Engineer: This site sets arginine and lysine side chains beside a helix bearing proline, threonine and glutamine, so a binder faces charged, polar and nonpolar groups at once. The target is an excisionase family DNA binding protein from Frigoribacterium sp. PhB24, possibly one domain of it.

Target sequence: MTKMLESTVGESSCTLGATEVGAQLGLSAATINAWAKTNRMPAYRIRRSWLVLRVEFEAWVASTSTVPGQSSSTWPDPLASLPPYLSLNATAKVLRVSVPTLGQMLTQGDMPHLDLGSRKRISLDALRTFLDSVRNDGPRVL

The starting minibinder, 88 residues long: GFAELVRAVGLSEEEVLELMREAKRLGISFSTFYDLIDALLERRAAARISDPNLRDDVLQVAFNQVEAVFDEYAPEFFPGELVDDDDQ

Here is the predicted structure of the unmutated complex.
């Protein structure tokens, strides 16, 4: 019990995978993947996996509540915690892909990056544009 | 069932490692290796599964398992190709 609560509350990442979303709702990752595929919830297609933005997920959960007056007046920017330029490692953690997979995504032109010699950086604006381009047609709750 | 399809389409950790050793021996870049593995899984899924929704679901799980092996081992087999020198 304590470990499950700590895992849920201790997650400060701005993104969630299907397994983590499922754990919060008492559902399997397969159910969450099916919901993402059918646009039942807002989600982002990253290669062959589904990604969920934590703030957008919380807003979506709130929008399904049957309690009158439950609506929030304002939701924060889902990516507010991120710096204006991210390393490859940080970007991979946000997108929940391996660094090798992120490297392949950059090679394929999925998003622009800054080439600073031996280092690469991804601007937050590029990351937002990429996420917008791979969003499903789930409800607009923000 | 679904688990059997994932096993038939995908690759075990040992199989992925064996293929990574061969790719390194042949001088194949990680980018090319990645594309070859992706194409292999696609062909296997197409050969076994006609329903495109089931095929997509099986491929998602099968490739995620391969990606986990890439995350752990690709830097060892393809040094300097995938790692940001400015570690976080």
């Amino acid at each position: 019990m304590t470990k499950m609560l700590e895992s849920t509350v201790g997650e400060s990442s701005c993104t969630l995978g299907a397994t983590e979303v499922g754990a919060q709702l008492g559902l399997s990752a397969a159910t969450i993947n099916a919901w993402a595929k059918t646009n039942r919830m807002p989600a982002y297609r990253i290669r062959r996996s589904w990604l969920v933005l934590r703030v957008e997920f919380e807003a979506w959960v709130a929008s399904t509540s049957t309690v009158p007056g439950q609506s929030s007046s304002t939701w924060p920017d889902p990516l507010a915690s991120l710096p204006p330029y991210l390393s490859l490692n940080a970007t991979a953690k946000v997108l929940r892909v391996s660094v090798p997979t992120l490297g392949q995504m950059l090679t394929q032109g999925d998003m622009p990056h800054l080439d600073l010699g031996s280092r690469k950086r991804i601007s937050l604006d590029a990351l937002r544009t990429f996420l917008d381009s791979v969003r499903n047609d789930g409800p607009r709750v923000l | 069932g679904f688990a059997e399809l994932v096993r038939a389409v995908g690759l075990s950790e040992e199989e992925v490692l064996e293929l990574m050793r061969e790719a390194k021996r042949l001088g194949i870049s990680f980018s090319t290796f990645y594309d070859l593995i992706d194409a292999l899984l696609e062909r296997r899924a197409a050969a076994r599964i006609s329903d495109p929704n089931l095929r997509d679901d099986v491929l998602q799980v099968a490739f995620n398992q391969v990606e986990a092996v890439f995350d752990e081992y690709a830097p060892e087999f393809f040094p300097g190709e995938l790692v940001d020198d400015d570690d976080q």

How do they meet?

Analyst: Every verdict on binding here, like every structure, is computed rather than measured. Binder helices 3 and 4 supply most contacts. Their D38, E42, D56 and D57 form salt bridges among the target's K37, R45 and R48, while their F30 and Y34 lie against the target helix carrying P100, T101 and Q104.

Engineer: Is a candidate with F63->L and E67->D worth pursuing for binding?

Analyst: No, it is predicted to bind worse. On binder helix 4, F63 rests against target R48 and E67 hydrogen-bonds to target T101. The candidate has no reliable placement. Both new side chains are shorter and may fall short of their partners, but their effects can't be separated.

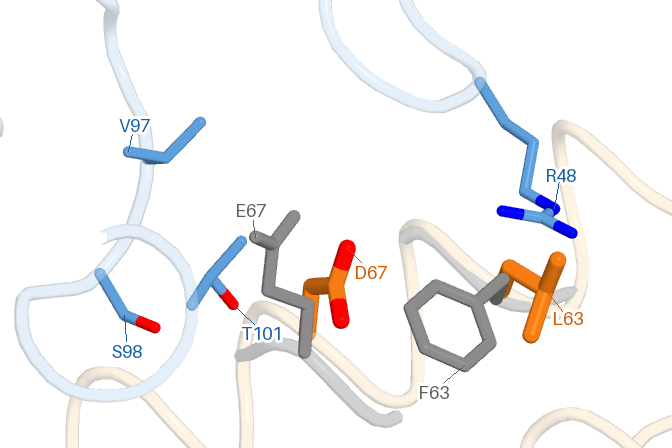
Binder substitutions F63->L and E67->D, with old side chains gray, new ones orange, and target R48, V97, S98 and T101 blue. In every panel, a dashed line is a polar contact in that particular model; the text follows the consensus of the predictions, so the two can differ.

Engineer: Does Q88->H push affinity up or down?

Analyst: Neither, in the prediction. Neither residue makes a lasting target contact from the binder's tail. Binder F63 also loses its packing against target R48, without evident cost.

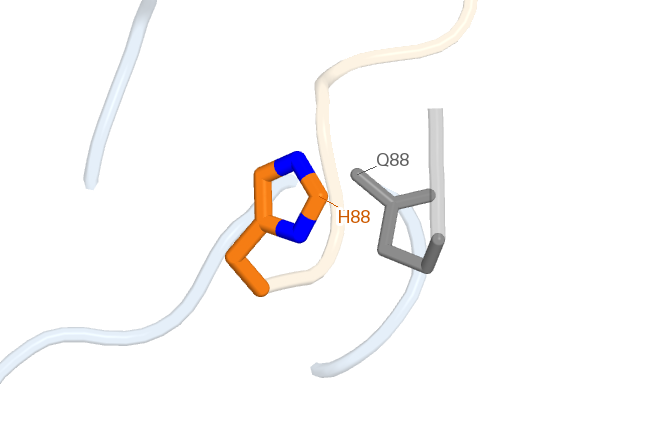
Q88->H, with the old binder laid onto the new pose and no target residue close enough to draw.

Engineer: Is the Q88->E version a better binder than the parent sequence?

Analyst: No, they are predicted to be on par. The glutamate grazes target A90, where glutamine had no regular partner, and so faint a contact seems to add little.

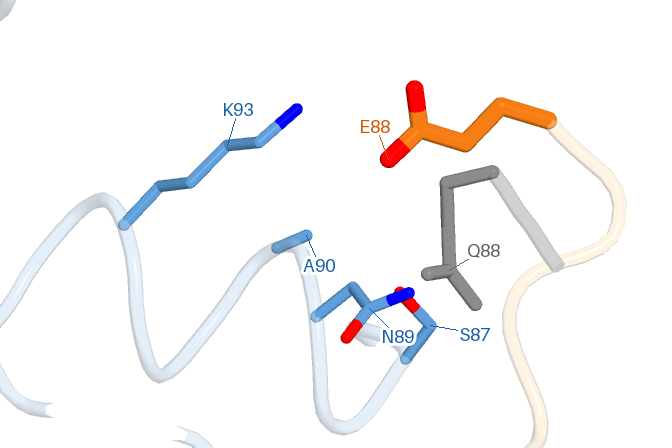
Q88->E with target S87, N89, A90 and K93.

Engineer: Is L36->E worth pursuing?

Analyst: Not for binding, which is modelled as unchanged. Although this position is on binder helix 3, neither leucine nor glutamate engages the target consistently, so the added charge finds no partner there. Binder D85 gains packing against target R119, to no clear benefit.

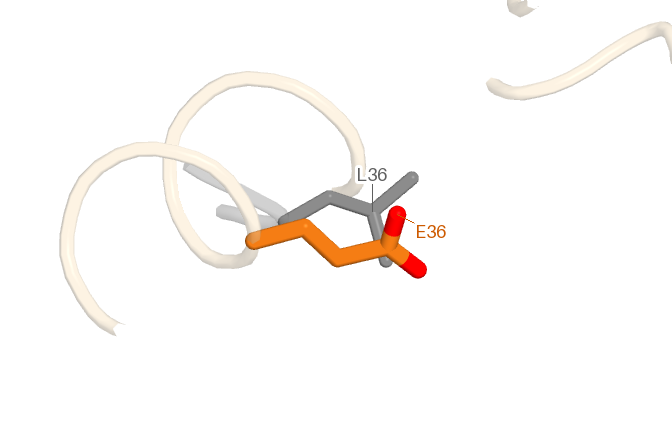
L36->E, with no target residue near enough to show.

Engineer: Which way does E67->M move affinity?

Analyst: Up, by prediction, and this becomes the parent sequence. The glutamate on helix 4 hydrogen-bonds to and packs against target T101, whereas methionine only brushes it. Binder F30 gains packing with target Q104, and binder D71 a hydrogen bond to target S98. Meanwhile binder S31 loses its bonds to Q104, and binder Y34 its packing with T101. Removing a charge that is costly to strip of water may help, or the interface may simply settle better.

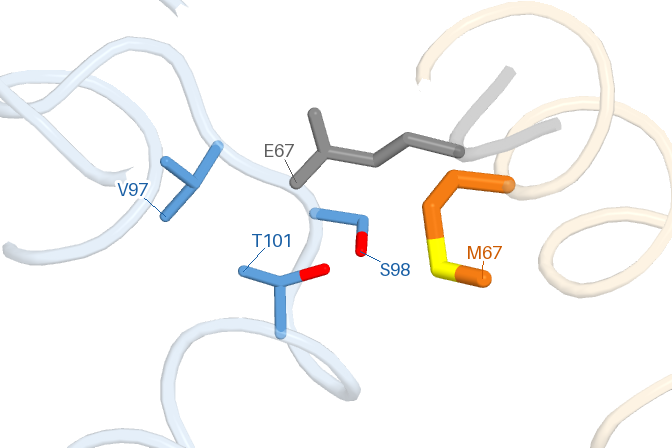
E67->M with target V97, S98 and T101.

Engineer: Does D35->N make a better binder than this parent sequence?

Analyst: No, they are computed to be level. On helix 3, aspartate hydrogen-bonds to target Q104 and Q108, and asparagine keeps only the Q104 bond. The charge and the Q108 bond both look dispensable.

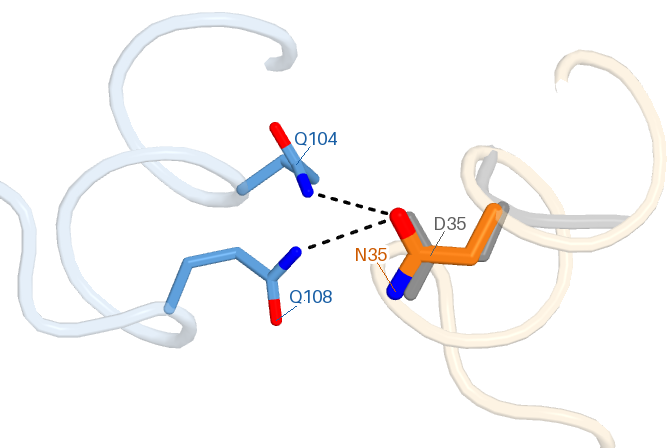
D35->N with target Q104 and Q108.

Engineer: Is D35->W with N53->L worth following up?

Analyst: Not for binding, which is expected to stay about the same. Tryptophan gives up the hydrogen bond to target Q104, keeps one to Q108, and lies against both and target R47. On binder helix 4, L53 makes a backbone hydrogen bond with target K37, which N53 hardly reaches. Binder Y34 also bonds to R47, and binder D87 pairs with target R121. The contacts don't explain why these additions yield nothing.

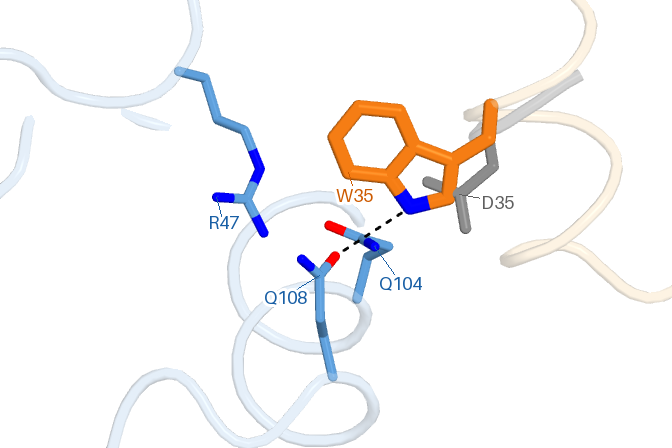
D35->W with target R47, Q104 and Q108.

Engineer: Do E42->K and N53->Q together raise or lower affinity?

Analyst: They lower predicted affinity sharply. In the parent sequence, E42 on helix 3 forms a salt bridge with target R48, and N53 only skims target K37. No dependable complex emerges for the candidate. Lysine facing arginine plausibly brings repulsion, though N53->Q may contribute.

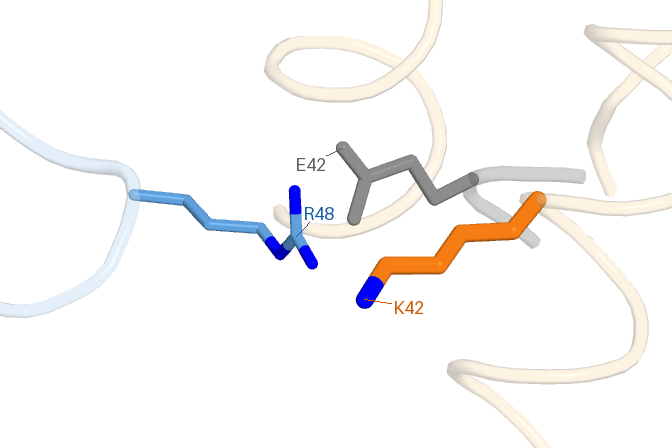
E42->K with target R48.

Engineer: Does F63->E bind better than the parent sequence?

Analyst: No, it is predicted to be a far poorer binder. The phenyl ring lies against target R48, and with glutamate the binding position becomes uncertain. An acid might seem suited to arginine, but binder D38 and E42 already pair with this one. Position 63 probably needs to offer a broad nonpolar face, consistent with the earlier decline of the leucine-containing candidate.

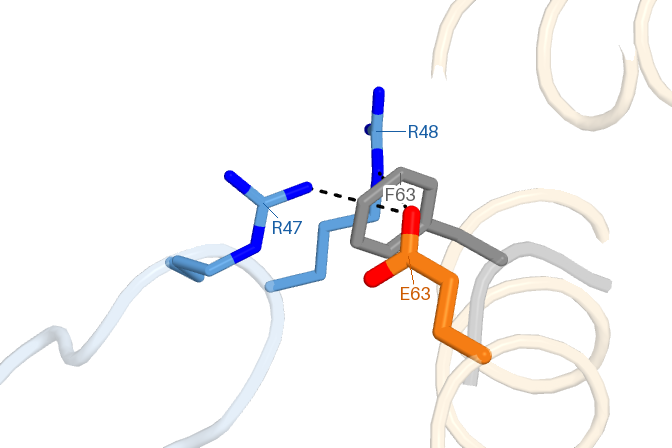
F63->E with target R47 and R48.

Engineer: Is the candidate with Y34->W and Q88->R worth pursuing?

Analyst: No, its modelled binding is far worse. Y34 on helix 3 nestles against target R47 and Q104, while binder Q88 just reaches target R121. The candidate can't be placed with confidence. Since position 88 tolerates histidine and glutamate, I suspect the bulkier ring fits badly, but neither substitution is isolated.

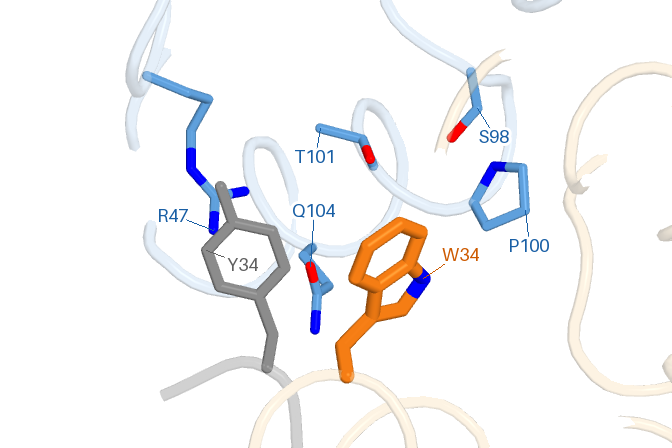
Y34->W with target R47, S98, P100, T101 and Q104.

Engineer: Do F70->Q and A74->Y send affinity up or down?

Analyst: Up, by a large predicted margin, and both enter the parent sequence. These helix 4 positions exchange roles at target P100. Position 70 goes from packing to a glancing touch, and position 74 does the reverse. Aromatic rings pack well against proline, and a ring may be better placed at 74, although the gain belongs to the pair.

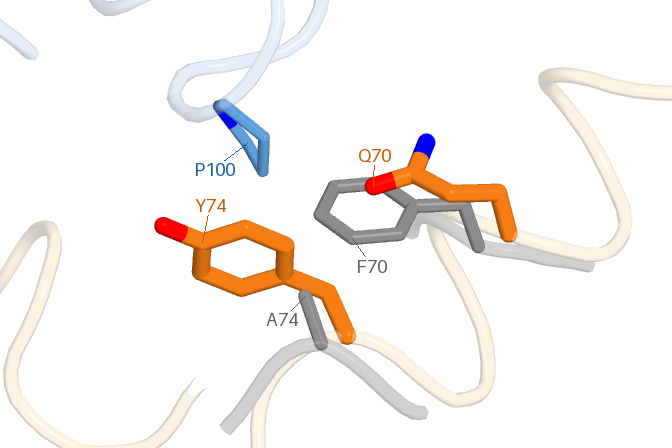
F70->Q and A74->Y with target P100.

Engineer: Is E42->V with D57->T better than that parent sequence?

Analyst: No, it is expected to bind far more weakly. It removes the acids that bridge to target R48 and K37, respectively, and leaves no trustworthy bound arrangement. Lost charge pairing is a likely cause, and both replacements are also beta-branched, which helices tend to disfavor.

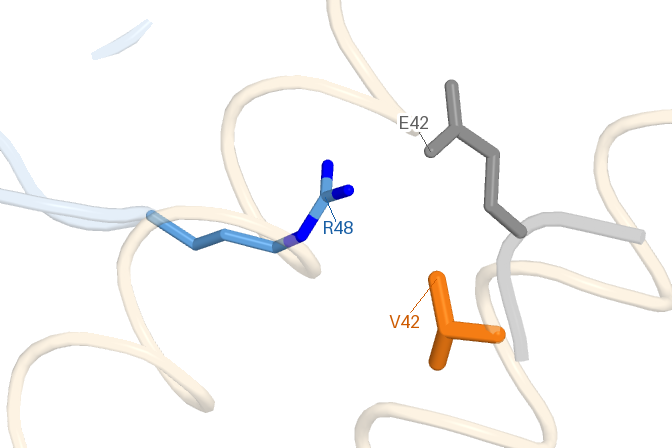
E42->V with target R48, the candidate laid onto the earlier design's pose.

Engineer: Is D86->Y worth taking further?

Analyst: No, predicted binding is worse. The aspartate in the binder's tail sits against target N89, while tyrosine finds no stable contact. The larger ring may not fit where the small acid does.

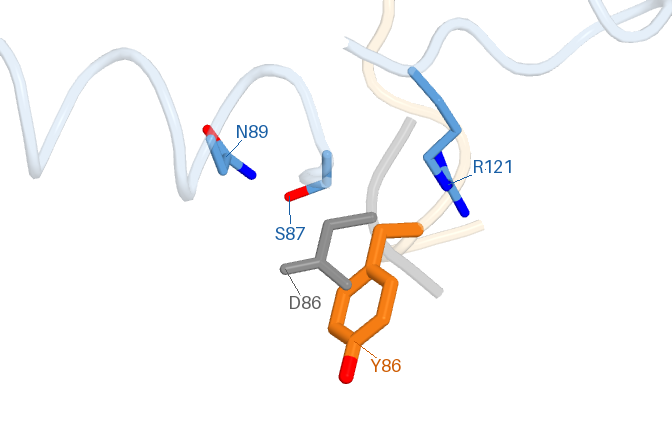
D86->Y with target S87, N89 and R121.

Engineer: Where do L59->A and D87->E take affinity?

Analyst: Far down in the prediction. L59 on helix 4 presses against target R48, whereas D87 in the tail has no regular partner. The candidate lacks a well-defined binding mode. Lost packing around the arginine is the likelier explanation, but the pair doesn't establish it.

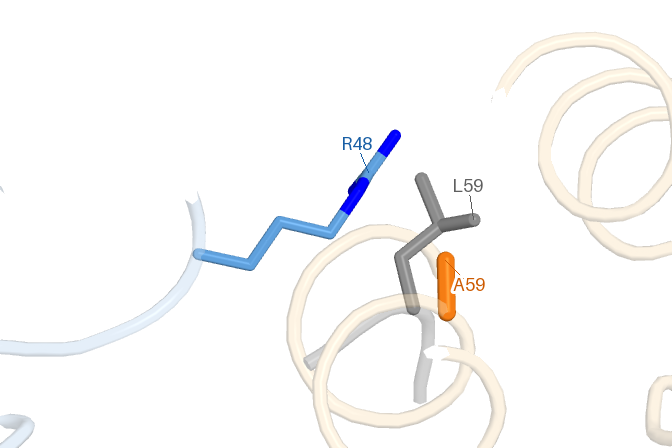
L59->A with target R48.

Engineer: Does Y74->W with D84->N improve on the parent sequence?

Analyst: No, it is computed to be a much poorer binder. Tryptophan still packs against target P100, while tail position 84 loses its light touch on target N89. Binder S31 and D35 lose hydrogen bonds to target Q108, and S31 leaves target T107. New bonds from binder N53 and Q60 to target K37 and N33, respectively, apparently don't compensate. The binder may shift, through either substitution.

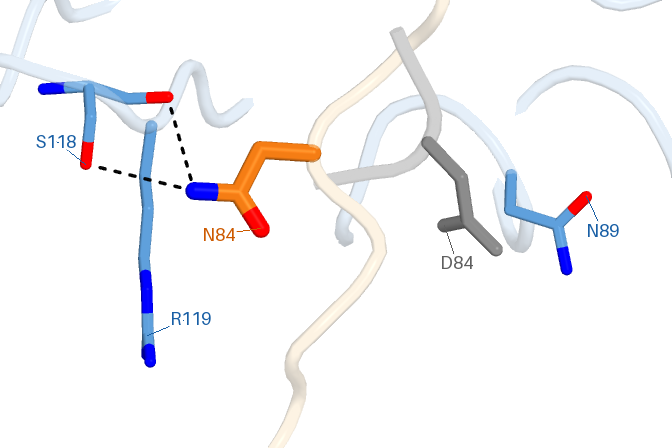
D84->N with target N89, S118 and R119.

Engineer: Is D56->E worth pursuing?

Analyst: No, it binds worse in the model. Aspartate on helix 4 bridges target K37 and R45, but glutamate keeps only R45. Binder S31 also loses its bond to target Q108, and binder D85 its bridge to target R121. The charge is the same, so the extra length probably disturbs the geometry.

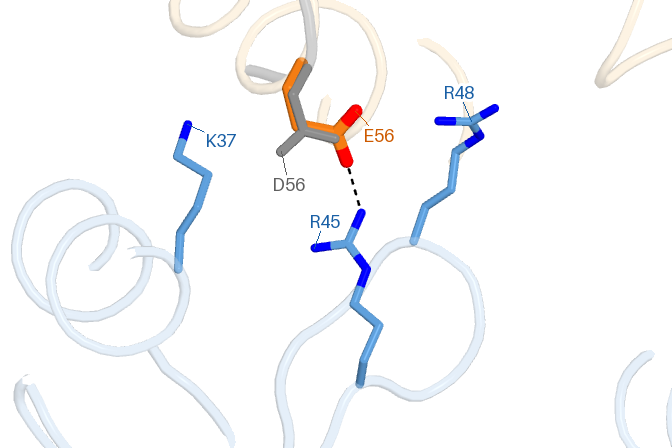
D56->E with target K37, R45 and R48.

Engineer: Do D35->N and D57->W push affinity up or down?

Analyst: Up, as predicted for the pair, and both are kept. N35 again retains the bond to target Q104 and drops Q108. On helix 4, W57 trades a salt bridge with target K37 for packing across target A29, A30 and N33, where small alanines plausibly leave room for a broad ring. Binder Q60 gains a hydrogen bond to N33 and packing with target S49, while binder D56 goes from bridging K37 to resting against it. D35->N alone is neutral in an earlier parent sequence, which points to tryptophan as the likely source of the gain.

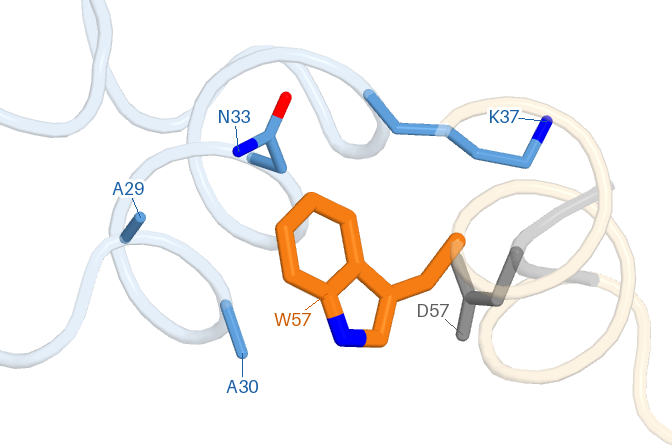
D57->W with target A29, A30, N33 and K37.

Engineer: Which design comes out best overall?

Analyst: The one carrying D35->N, D57->W, E67->M, F70->Q and A74->Y. It is predicted to bind far better than the start, with a confidently modelled interface.

Its sequence: GFAELVRAVGLSEEEVLELMREAKRLGISFSTFYNLIDALLERRAAARISDPNLRDWVLQVAFNQVMAVQDEYYPEFFPGELVDDDDQ

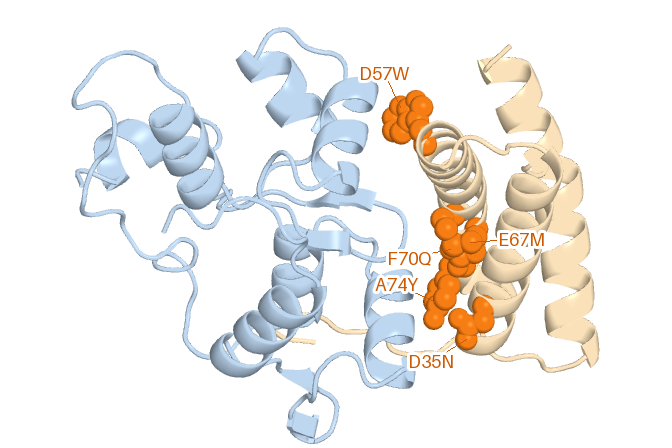
The whole final complex, with the target pale blue, the binder pale orange and side chains that differ from the start as orange spheres.

Engineer: What does this target want from a binder?

Analyst: The predictions favor surrounding target R48 with both charge and packing: acids at binder positions 38 and 42, leucine at 59 and phenylalanine at 63. They favor a short acid at 56 for target R45, tryptophan at 57 over target A29 and A30, and tyrosine at 74 against target P100, together with glutamine at 70. Methionine is preferred to glutamate at 67. Binder F30 and Y34 add aromatic packing, and binder S31, Q60, N64 and D71 add hydrogen bonds, though none of these is varied alone. Binder positions 35, 36 and 88 tolerate some change.

The predictions argue against glutamate at 56 or 63 and tyrosine at 86. Less certainly, because the evidence comes from paired substitutions, they discourage removing the acid at 42, shrinking 59, or enlarging the tyrosines at 34 and 74 to tryptophan.